# Reading a nanobody interface, one substitution at a time

The starting design is a 118-residue nanobody, modelled against a mostly helical surface of a bacterial release factor glutamine methyltransferase N-terminal domain-containing protein.

Target sequence: MEPIARTIQLLATRITSEGFGDDSLDLLVIAHAARDLHVNEILVQVMVDDHEPEVARERAFAVVARTICAASDRHRTLEEPVERPLVTAC

Starting nanobody: EVQLVESGGGLVQPGRSLTLSCAASGFTVSNTVAGWYRQAPGKQRELVAAIYSVLTKYADSVKGRFTISRDNAKNSIYLQMNSLRPEDTALYYCAALVWTDESNRRYWGQGTQVTVSS

Predicted structure:
Amino acid sequence: MEPIARTIQLLATRITSEGFGDDSLDLLVIAHAARDLHVNEILVQVMVDDHEPEVARERAFAVVARTICAASDRHRTLEEPVERPLVTAC
Amino acid sequence: EVQLVESGGGLVQPGRSLTLSCAASGFTVSNTVAGWYRQAPGKQRELVAAIYSVLTKYADSVKGRFTISRDNAKNSIYLQMNSLRPEDTALYYCAALVWTDESNRRYWGQGTQVTVSS
Repeated sequence: MEPIARTIQLLATRITSEGFGDDSLDLLVIAHAARDLHVNEILVQVMVDDHEPEVARERAFAVVARTICAASDRHRTLEEPVERPLVTAC
Repeated sequence: EVQLVESGGGLVQPGRSLTLSCAASGFTVSNTVAGWYRQAPGKQRELVAAIYSVLTKYADSVKGRFTISRDNAKNSIYLQMNSLRPEDTALYYCAALVWTDESNRRYWGQGTQVTVSS
């Protein structure tokens, strides 16, 4: 399992059960990957901004995470054709 | 072995500046997310600043006064603290997320004390 996929899985589980907490380091890793893949900057900014409503941050995180997993799957498909993972399993 | 060693703490007067350094070994700091946390007596440890690639994040209480930076050649991160206030008094820790043996672990330094007092 790739490190970014593991980070997404761990963070998604934590957010679902407890909401956003002290996730700043993990969210920066995800933000970096998202920007390398040219994900919508507004979504990335909402995801990492503690001043945004938690629901908005959760929605942004879900879209960002799904986008990273989808882009990763396309990249890997060119090199290693495998089944596409679910977002929660990324 | 992963190690983070903080330095640069001390006693300073309000309004003055201080630069904290965190030397990393056992991993390459440019490949990871790192940051500064602080803990004042009787309080929980809180994030002060974080850096990953060109991305930074700051606690509201330090925005505009503190700047985190990284020097890849020295494998180090820094915290420039300007316009220091008594409420900045705390033990400052360097932290990093390091991927080891398929485990994403947060590593901590031992901390460096910053005391801001008249």

Numbering runs sequentially along each chain, with no antibody scheme. Target residues are always labelled as such, and the rest belong to the binder.

In the middle of the interface, V33 in CDR1, Y52 and L55 in CDR2, and L97 in CDR3 cover a largely nonpolar helical patch around target L25, L28, V29 and H32. CDR3 also lays W99 against target P3 and R6 on the N-terminal helix, while R106 forms a salt bridge with target D22. From CDR2, K57 pairs with target D50 and hydrogen-bonds to the backbone of target V48, though it sits near the like-charged target R57. The framework joins in too, with Y37 against target D22 and L25, L47 against target S24, and D60 hydrogen-bonded to target H51.

All the structures and binding outcomes here are computed, and none has been measured. Each step modifies the best design so far, which I call the template.

## CDR2 on the central helix

Step 1 is Y52R. What it does, basically, is reduce predicted binding. The tyrosine lies across target L28, V29 and H32, a good setting for an aromatic ring. Arginine is flexible and charged, and may cover that surface poorly in this background, but the variant cannot be placed reliably enough to check. The template stays as it is.

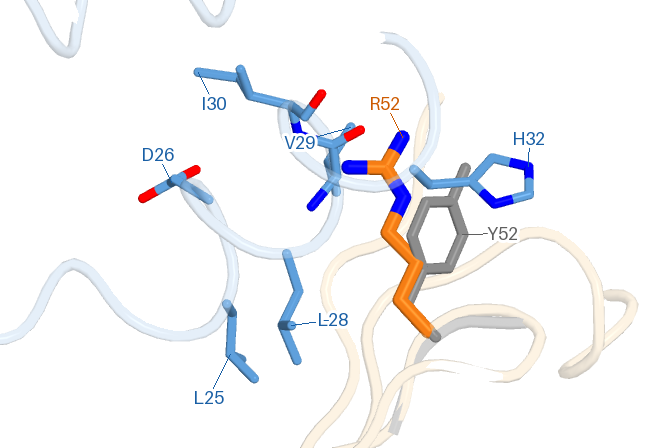
Y52R beside target L28, V29 and H32, with the old side chain in gray, the new one in orange and target residues in blue. In every panel, a dashed line is a polar contact in that particular model; the discussion ignores those that don't recur across predictions.

## CDR3 and the N-terminal helix

Step 2 is W99I, and its effect on predicted binding is a large improvement. Tryptophan rests against target P3 and R6, whereas isoleucine keeps target P3 and reaches target V29. Target R6 now hydrogen-bonds to N104 and the backbone of S103, and K57 gains a hydrogen bond to target S24, although R106 loses its salt bridge with target D22. My reading is that a compact hydrophobic side chain fits between the helices and lets CDR3 settle around target R6. W99I joins the template.

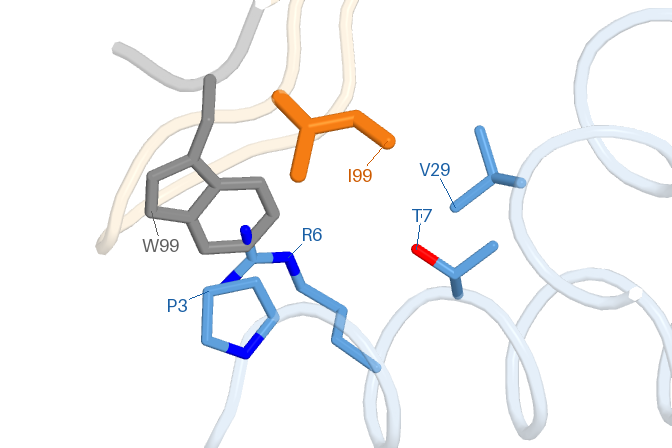
W99I with target P3, R6, T7 and V29.

Step 3 is I99R, and modelled engagement of the target wanes sharply. Arginine only grazes target P3 and gives up target V29. Hydrogen bonds also disappear between Y37 and target D22, K57 and target S24, and the T100 backbone and target R6. A positive charge probably suits neither this nonpolar spot nor the nearby target R6. The template keeps I99.

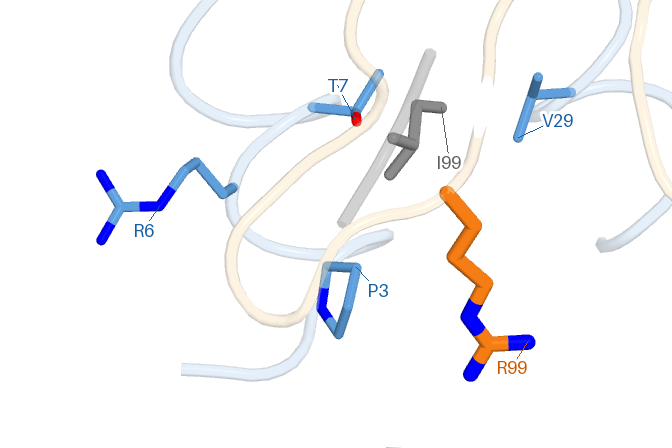
I99R among target P3, R6, T7 and V29.

Step 4 is S103R, and the computed binding call is a large loss. Both residues hydrogen-bond to target R6 through the backbone, so that contact does not explain the result. Elsewhere, the K57 hydrogen bond to target S24 goes. Extra bulk or positive charge near target R6 could be responsible, but that is a guess. S103 stays.

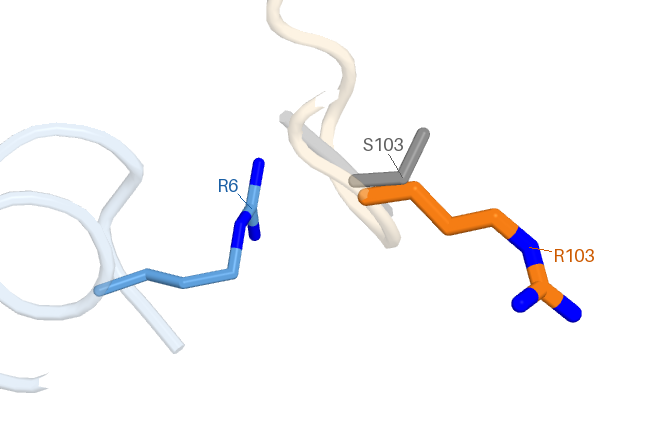
S103R next to target R6.

## CDR1 and CDR2 over the nonpolar patch

Step 5 is Y52F/L55E. Relative to the template, the pair greatly weakens the predicted association. Phenylalanine retains the tyrosine's contacts with target L28, V29 and H32. Glutamate, like the leucine before it, lies against target L28, H32 and R35, and it even adds a salt bridge to target R35. K57, however, loses its hydrogen bond to target S24. Stripping water from a carboxylate beside target L28 may cost more than the salt bridge repays, but the missing tyrosine hydroxyl could matter too. Neither substitution is kept.

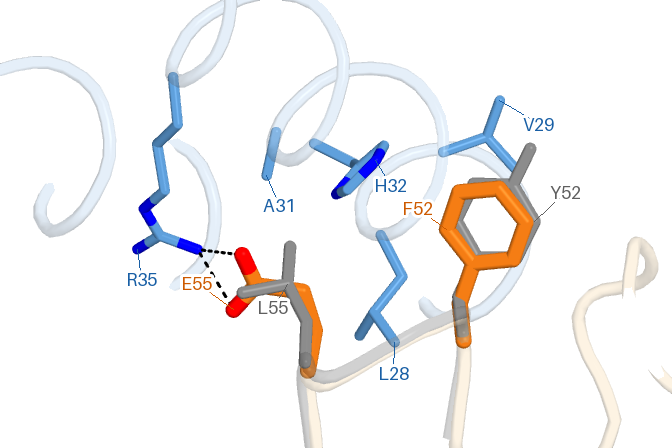
Y52F/L55E with target L28, V29, H32 and R35.

Step 6 is V33W/E102G. What this pair does is cut predicted binding severely. V33 nestles against target L25, L28 and V29, while E102 in CDR3 only brushes target R6. The variant has no dependable placement on the target. Tryptophan may be too big for the site, and glycine may loosen CDR3, but this step cannot separate those effects. The template is unchanged.

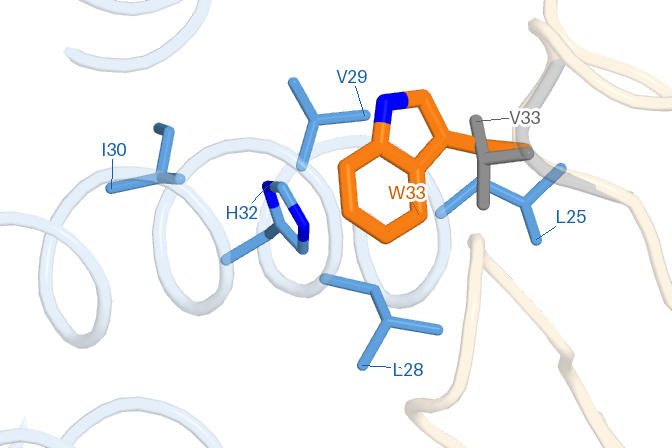
V33W beside target L25, L28, V29 and H32.

Step 7 is V33F alone, and the effect on computed binding is a large reduction. Again the bound arrangement is too uncertain to say what replaces the valine's contacts. With no second substitution involved, this is cleaner evidence that an aromatic ring at position 33 is unwelcome, probably because it crowds the helix. The variant is dropped.

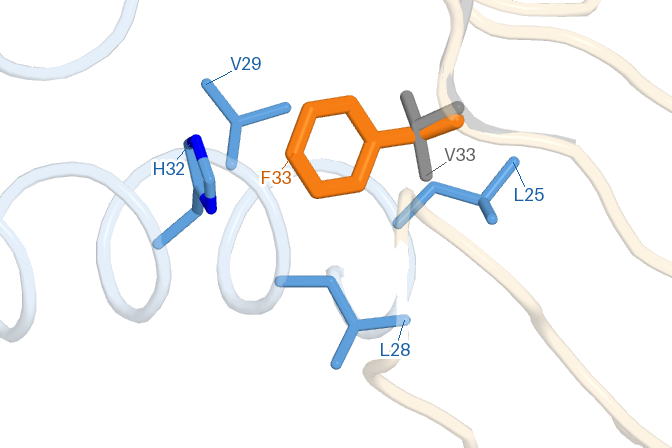
V33F with target L25, L28, V29 and H32.

Step 8 is V33A, and predicted engagement of the target intensifies. Alanine keeps target L25 but lets go of target L28 and V29, and K57 comes close to the like-charged target R57. Those changes do not explain a gain. Taken with the aromatic variants, the result suggests that space is tight here and a small side chain lets its neighbours sit more comfortably. V33A is carried forward.

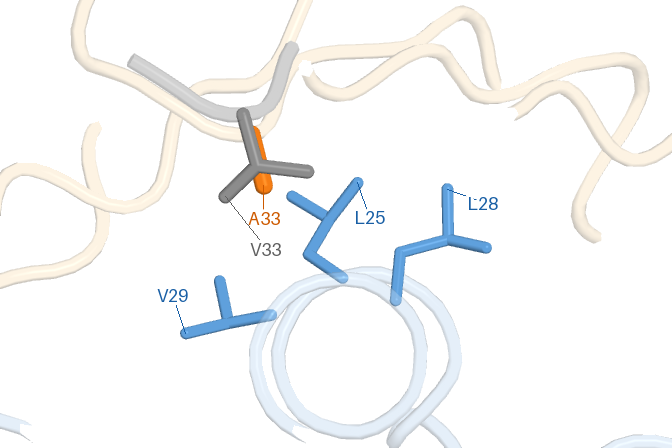
V33A facing target L25, L28 and V29.

Step 9 is S53R/L55N, both in CDR2, and the modelled binding call is a loss. Arginine still lies against target H32 but lacks the serine's hydrogen bond to it. Leucine in this template rests on target A31, H32 and R35, whereas asparagine only skims target L28, H32 and R35. K57 moves clear of target R57 but loses its hydrogen bond to target S24, and the S103 backbone loses its bond to target R6. Thinner nonpolar coverage and lost hydrogen bonds plausibly both contribute, so neither substitution can be singled out. S53 and L55 stay.

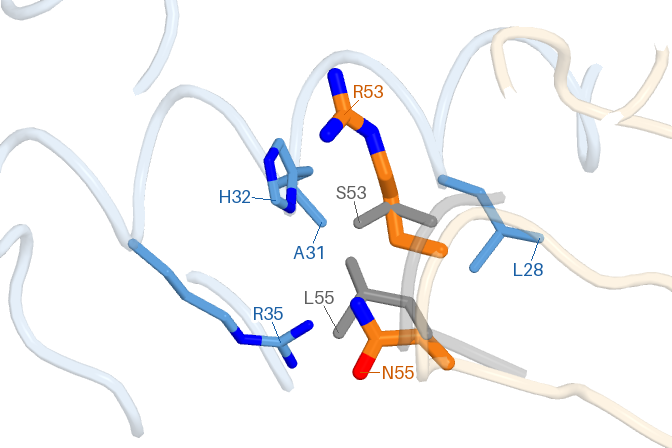
S53R/L55N with target L28, A31, H32 and R35.

Step 10 is Y52D. Relative to the template, it greatly weakens the computed association. The ring that covers target L28, V29 and H32 is gone, and the variant's position on the target is uncertain. Aspartate is probably too short to span that surface, and it would hold its charge close to nonpolar side chains. It is not adopted.

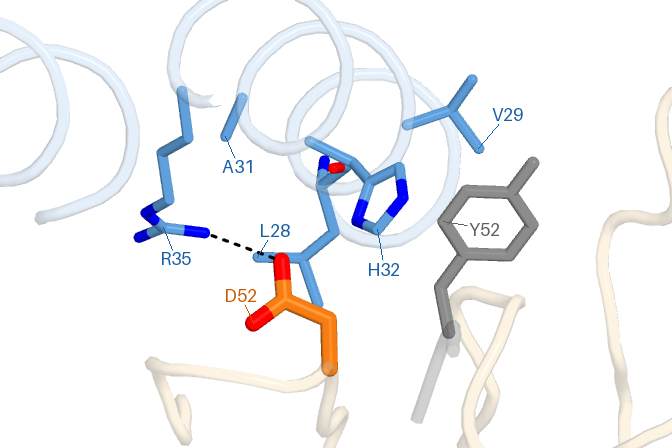
Y52D near target L28, V29 and H32.

## Across both target helices

Step 11 is N104V in CDR3, which basically takes predicted binding down a long way. Asparagine hydrogen-bonds to target R6 and T7 and leans on target L10. The valine side chain cannot hydrogen-bond and makes only glancing contact with target T7. Y37 also loses hold of target D22, and I99 of target V29, which suggests that the amide helps position more than its own stretch of loop. N104 stays.

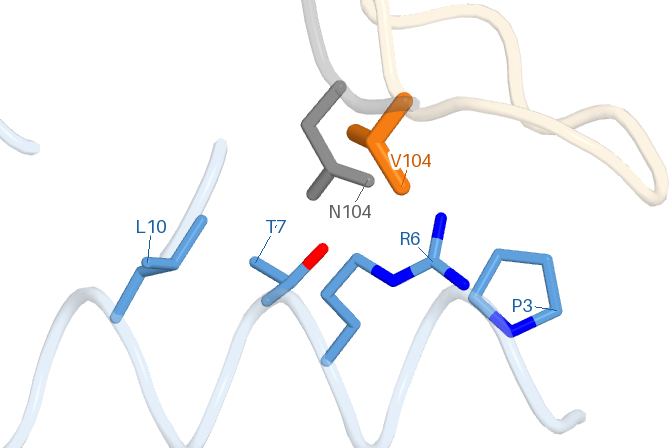
N104V with target R6, T7 and L10.

Step 12 is G35F in CDR1, and its effect on modelled binding is a large reduction. Glycine sits just within reach of target L25, so a bigger hydrophobic residue might seem attractive, yet no trustworthy bound arrangement emerges. There may simply be no room for a ring, either against the target or within the nanobody. The template keeps G35.

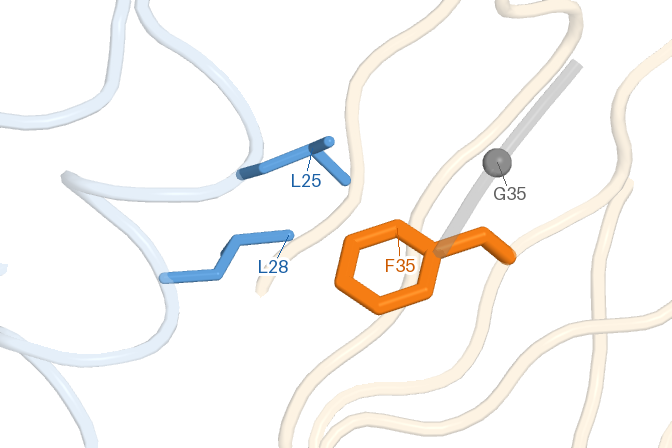
G35F beside target L25 and L28.

Step 13 is A34V/Y52R, and computed engagement of the target grows stronger. Position 34 in CDR1 only grazes target L25, as either alanine or valine. Arginine keeps the tyrosine's contacts with target L28 and H32, drops target V29, and adds a hydrogen bond to target H32. K57 now also rests against target S24, while S53 no longer packs against target H32.

Y52R alone lowers predicted binding in step 1, so context matters. V34 may adjust the nanobody's own packing, but the template has also acquired I99 and A33 since then, so the reversal cannot be assigned to A34V alone. Both substitutions enter the template.

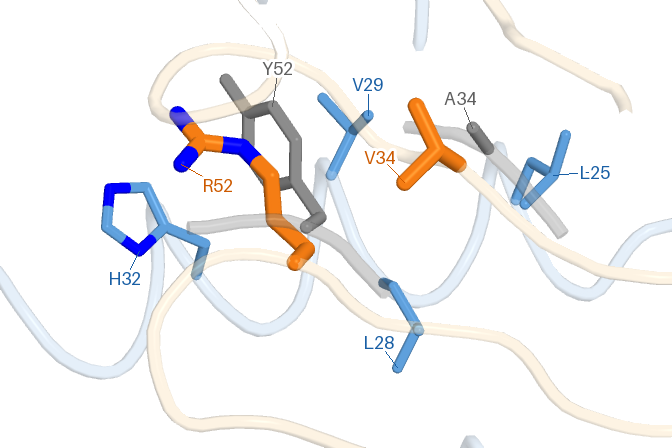
A34V/Y52R with target L25, L28, V29 and H32.

Step 14 is N104R, and the predicted binding call is a heavy loss. The asparagine's hydrogen bonds to target R6 and T7 have no identifiable replacement, because the variant cannot be positioned with confidence. Arginine is much longer and would bring positive charge toward target R6. Together with N104V, this suggests that the site needs both small size and hydrogen bonding. N104 is retained.

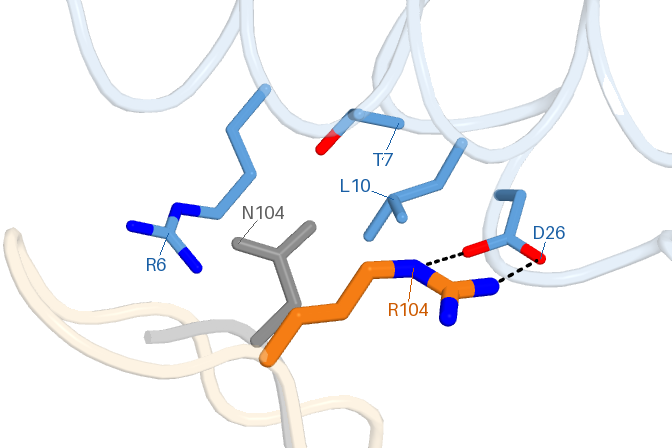
N104R among target R6, T7, L10 and D26.

## The edges of the CDR2 and CDR3 contacts

Step 15 is I51V. Relative to the template, it hardly alters the predicted association. Either residue makes only marginal contact with target L28, so removing a methyl group probably matters little. S53 regains its packing against target H32, while D60 loses its packing against target H51. The template keeps I51.

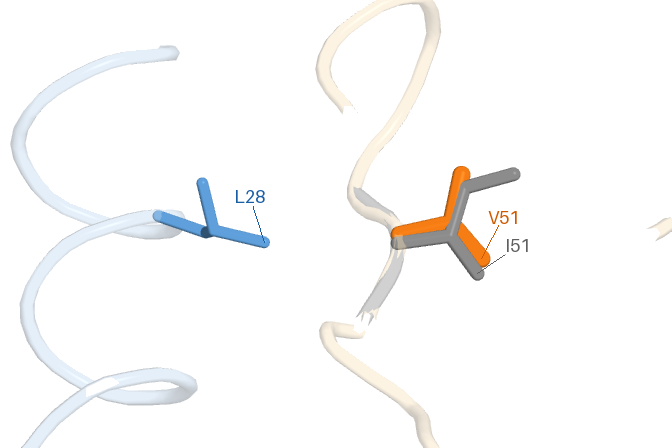
I51V next to target L28.

Step 16 is D101Q, and what it does is leave expected binding about where it is. The backbone hydrogen bond to target R6 survives, and glutamine adds contact with target P3 to no clear benefit. The backbone seems to be the useful part of this position. D101 stays.

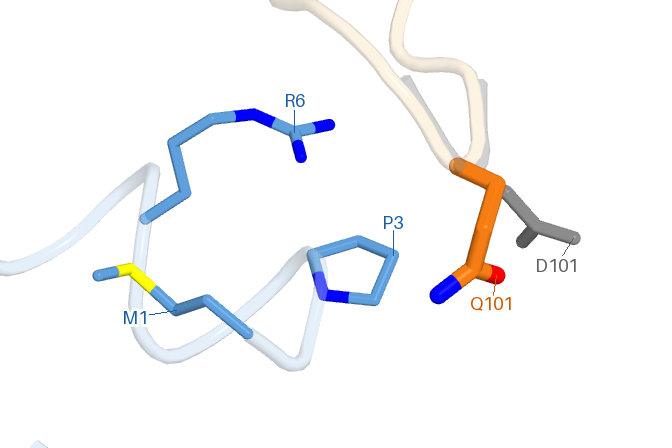
D101Q with target M1, P3 and R6.

## The interface as a whole

The best design overall is the template from step 13, carrying V33A/A34V/Y52R/W99I. It is predicted to bind far better than the start, and its interface is modelled with confidence.

Final nanobody: EVQLVESGGGLVQPGRSLTLSCAASGFTVSNTAVGWYRQAPGKQRELVAAIRSVLTKYADSVKGRFTISRDNAKNSIYLQMNSLRPEDTALYYCAALVITDESNRRYWGQGTQVTVSS

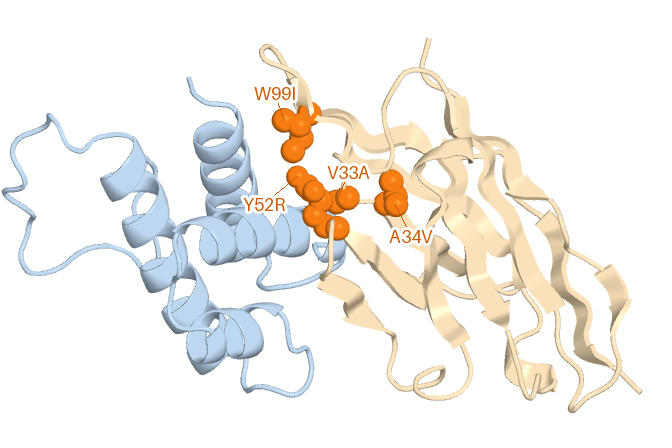
The whole final complex, with the target in pale blue, the binder in pale orange and the side chains that differ from the start as orange spheres.

On the central helix, the predictions favor nonpolar coverage without crowding. That means alanine at 33 and glycine at 35 by target L25, leucine at 55 over target A31, H32 and R35, and a compact isoleucine at 99 against target V29. Position 52 appears to need enough reach to cover target L28 and H32. Tyrosine provides it, and arginine is favored only in the background containing A33, V34 and I99.

On the N-terminal helix, the predictions favor hydrogen bonding, with the backbones of T100, D101 and S103 gathered around target R6, and the small amide of N104 linking target R6 and T7. Further contacts come from Y37 with target D22, L47 with target S24, K57 with target S24, V48 and D50, D60 with target H51, L97 with target L25 and D26, and R106 with target D26, though no step tests these positions directly.

The substitutions to avoid, by these predictions, are aromatic rings at 33 or 35, aspartate at 52, valine at 104, and arginine at 99, 103 or 104. Polar replacements for L55 also look unpromising, with the caution that each is tested only alongside another substitution.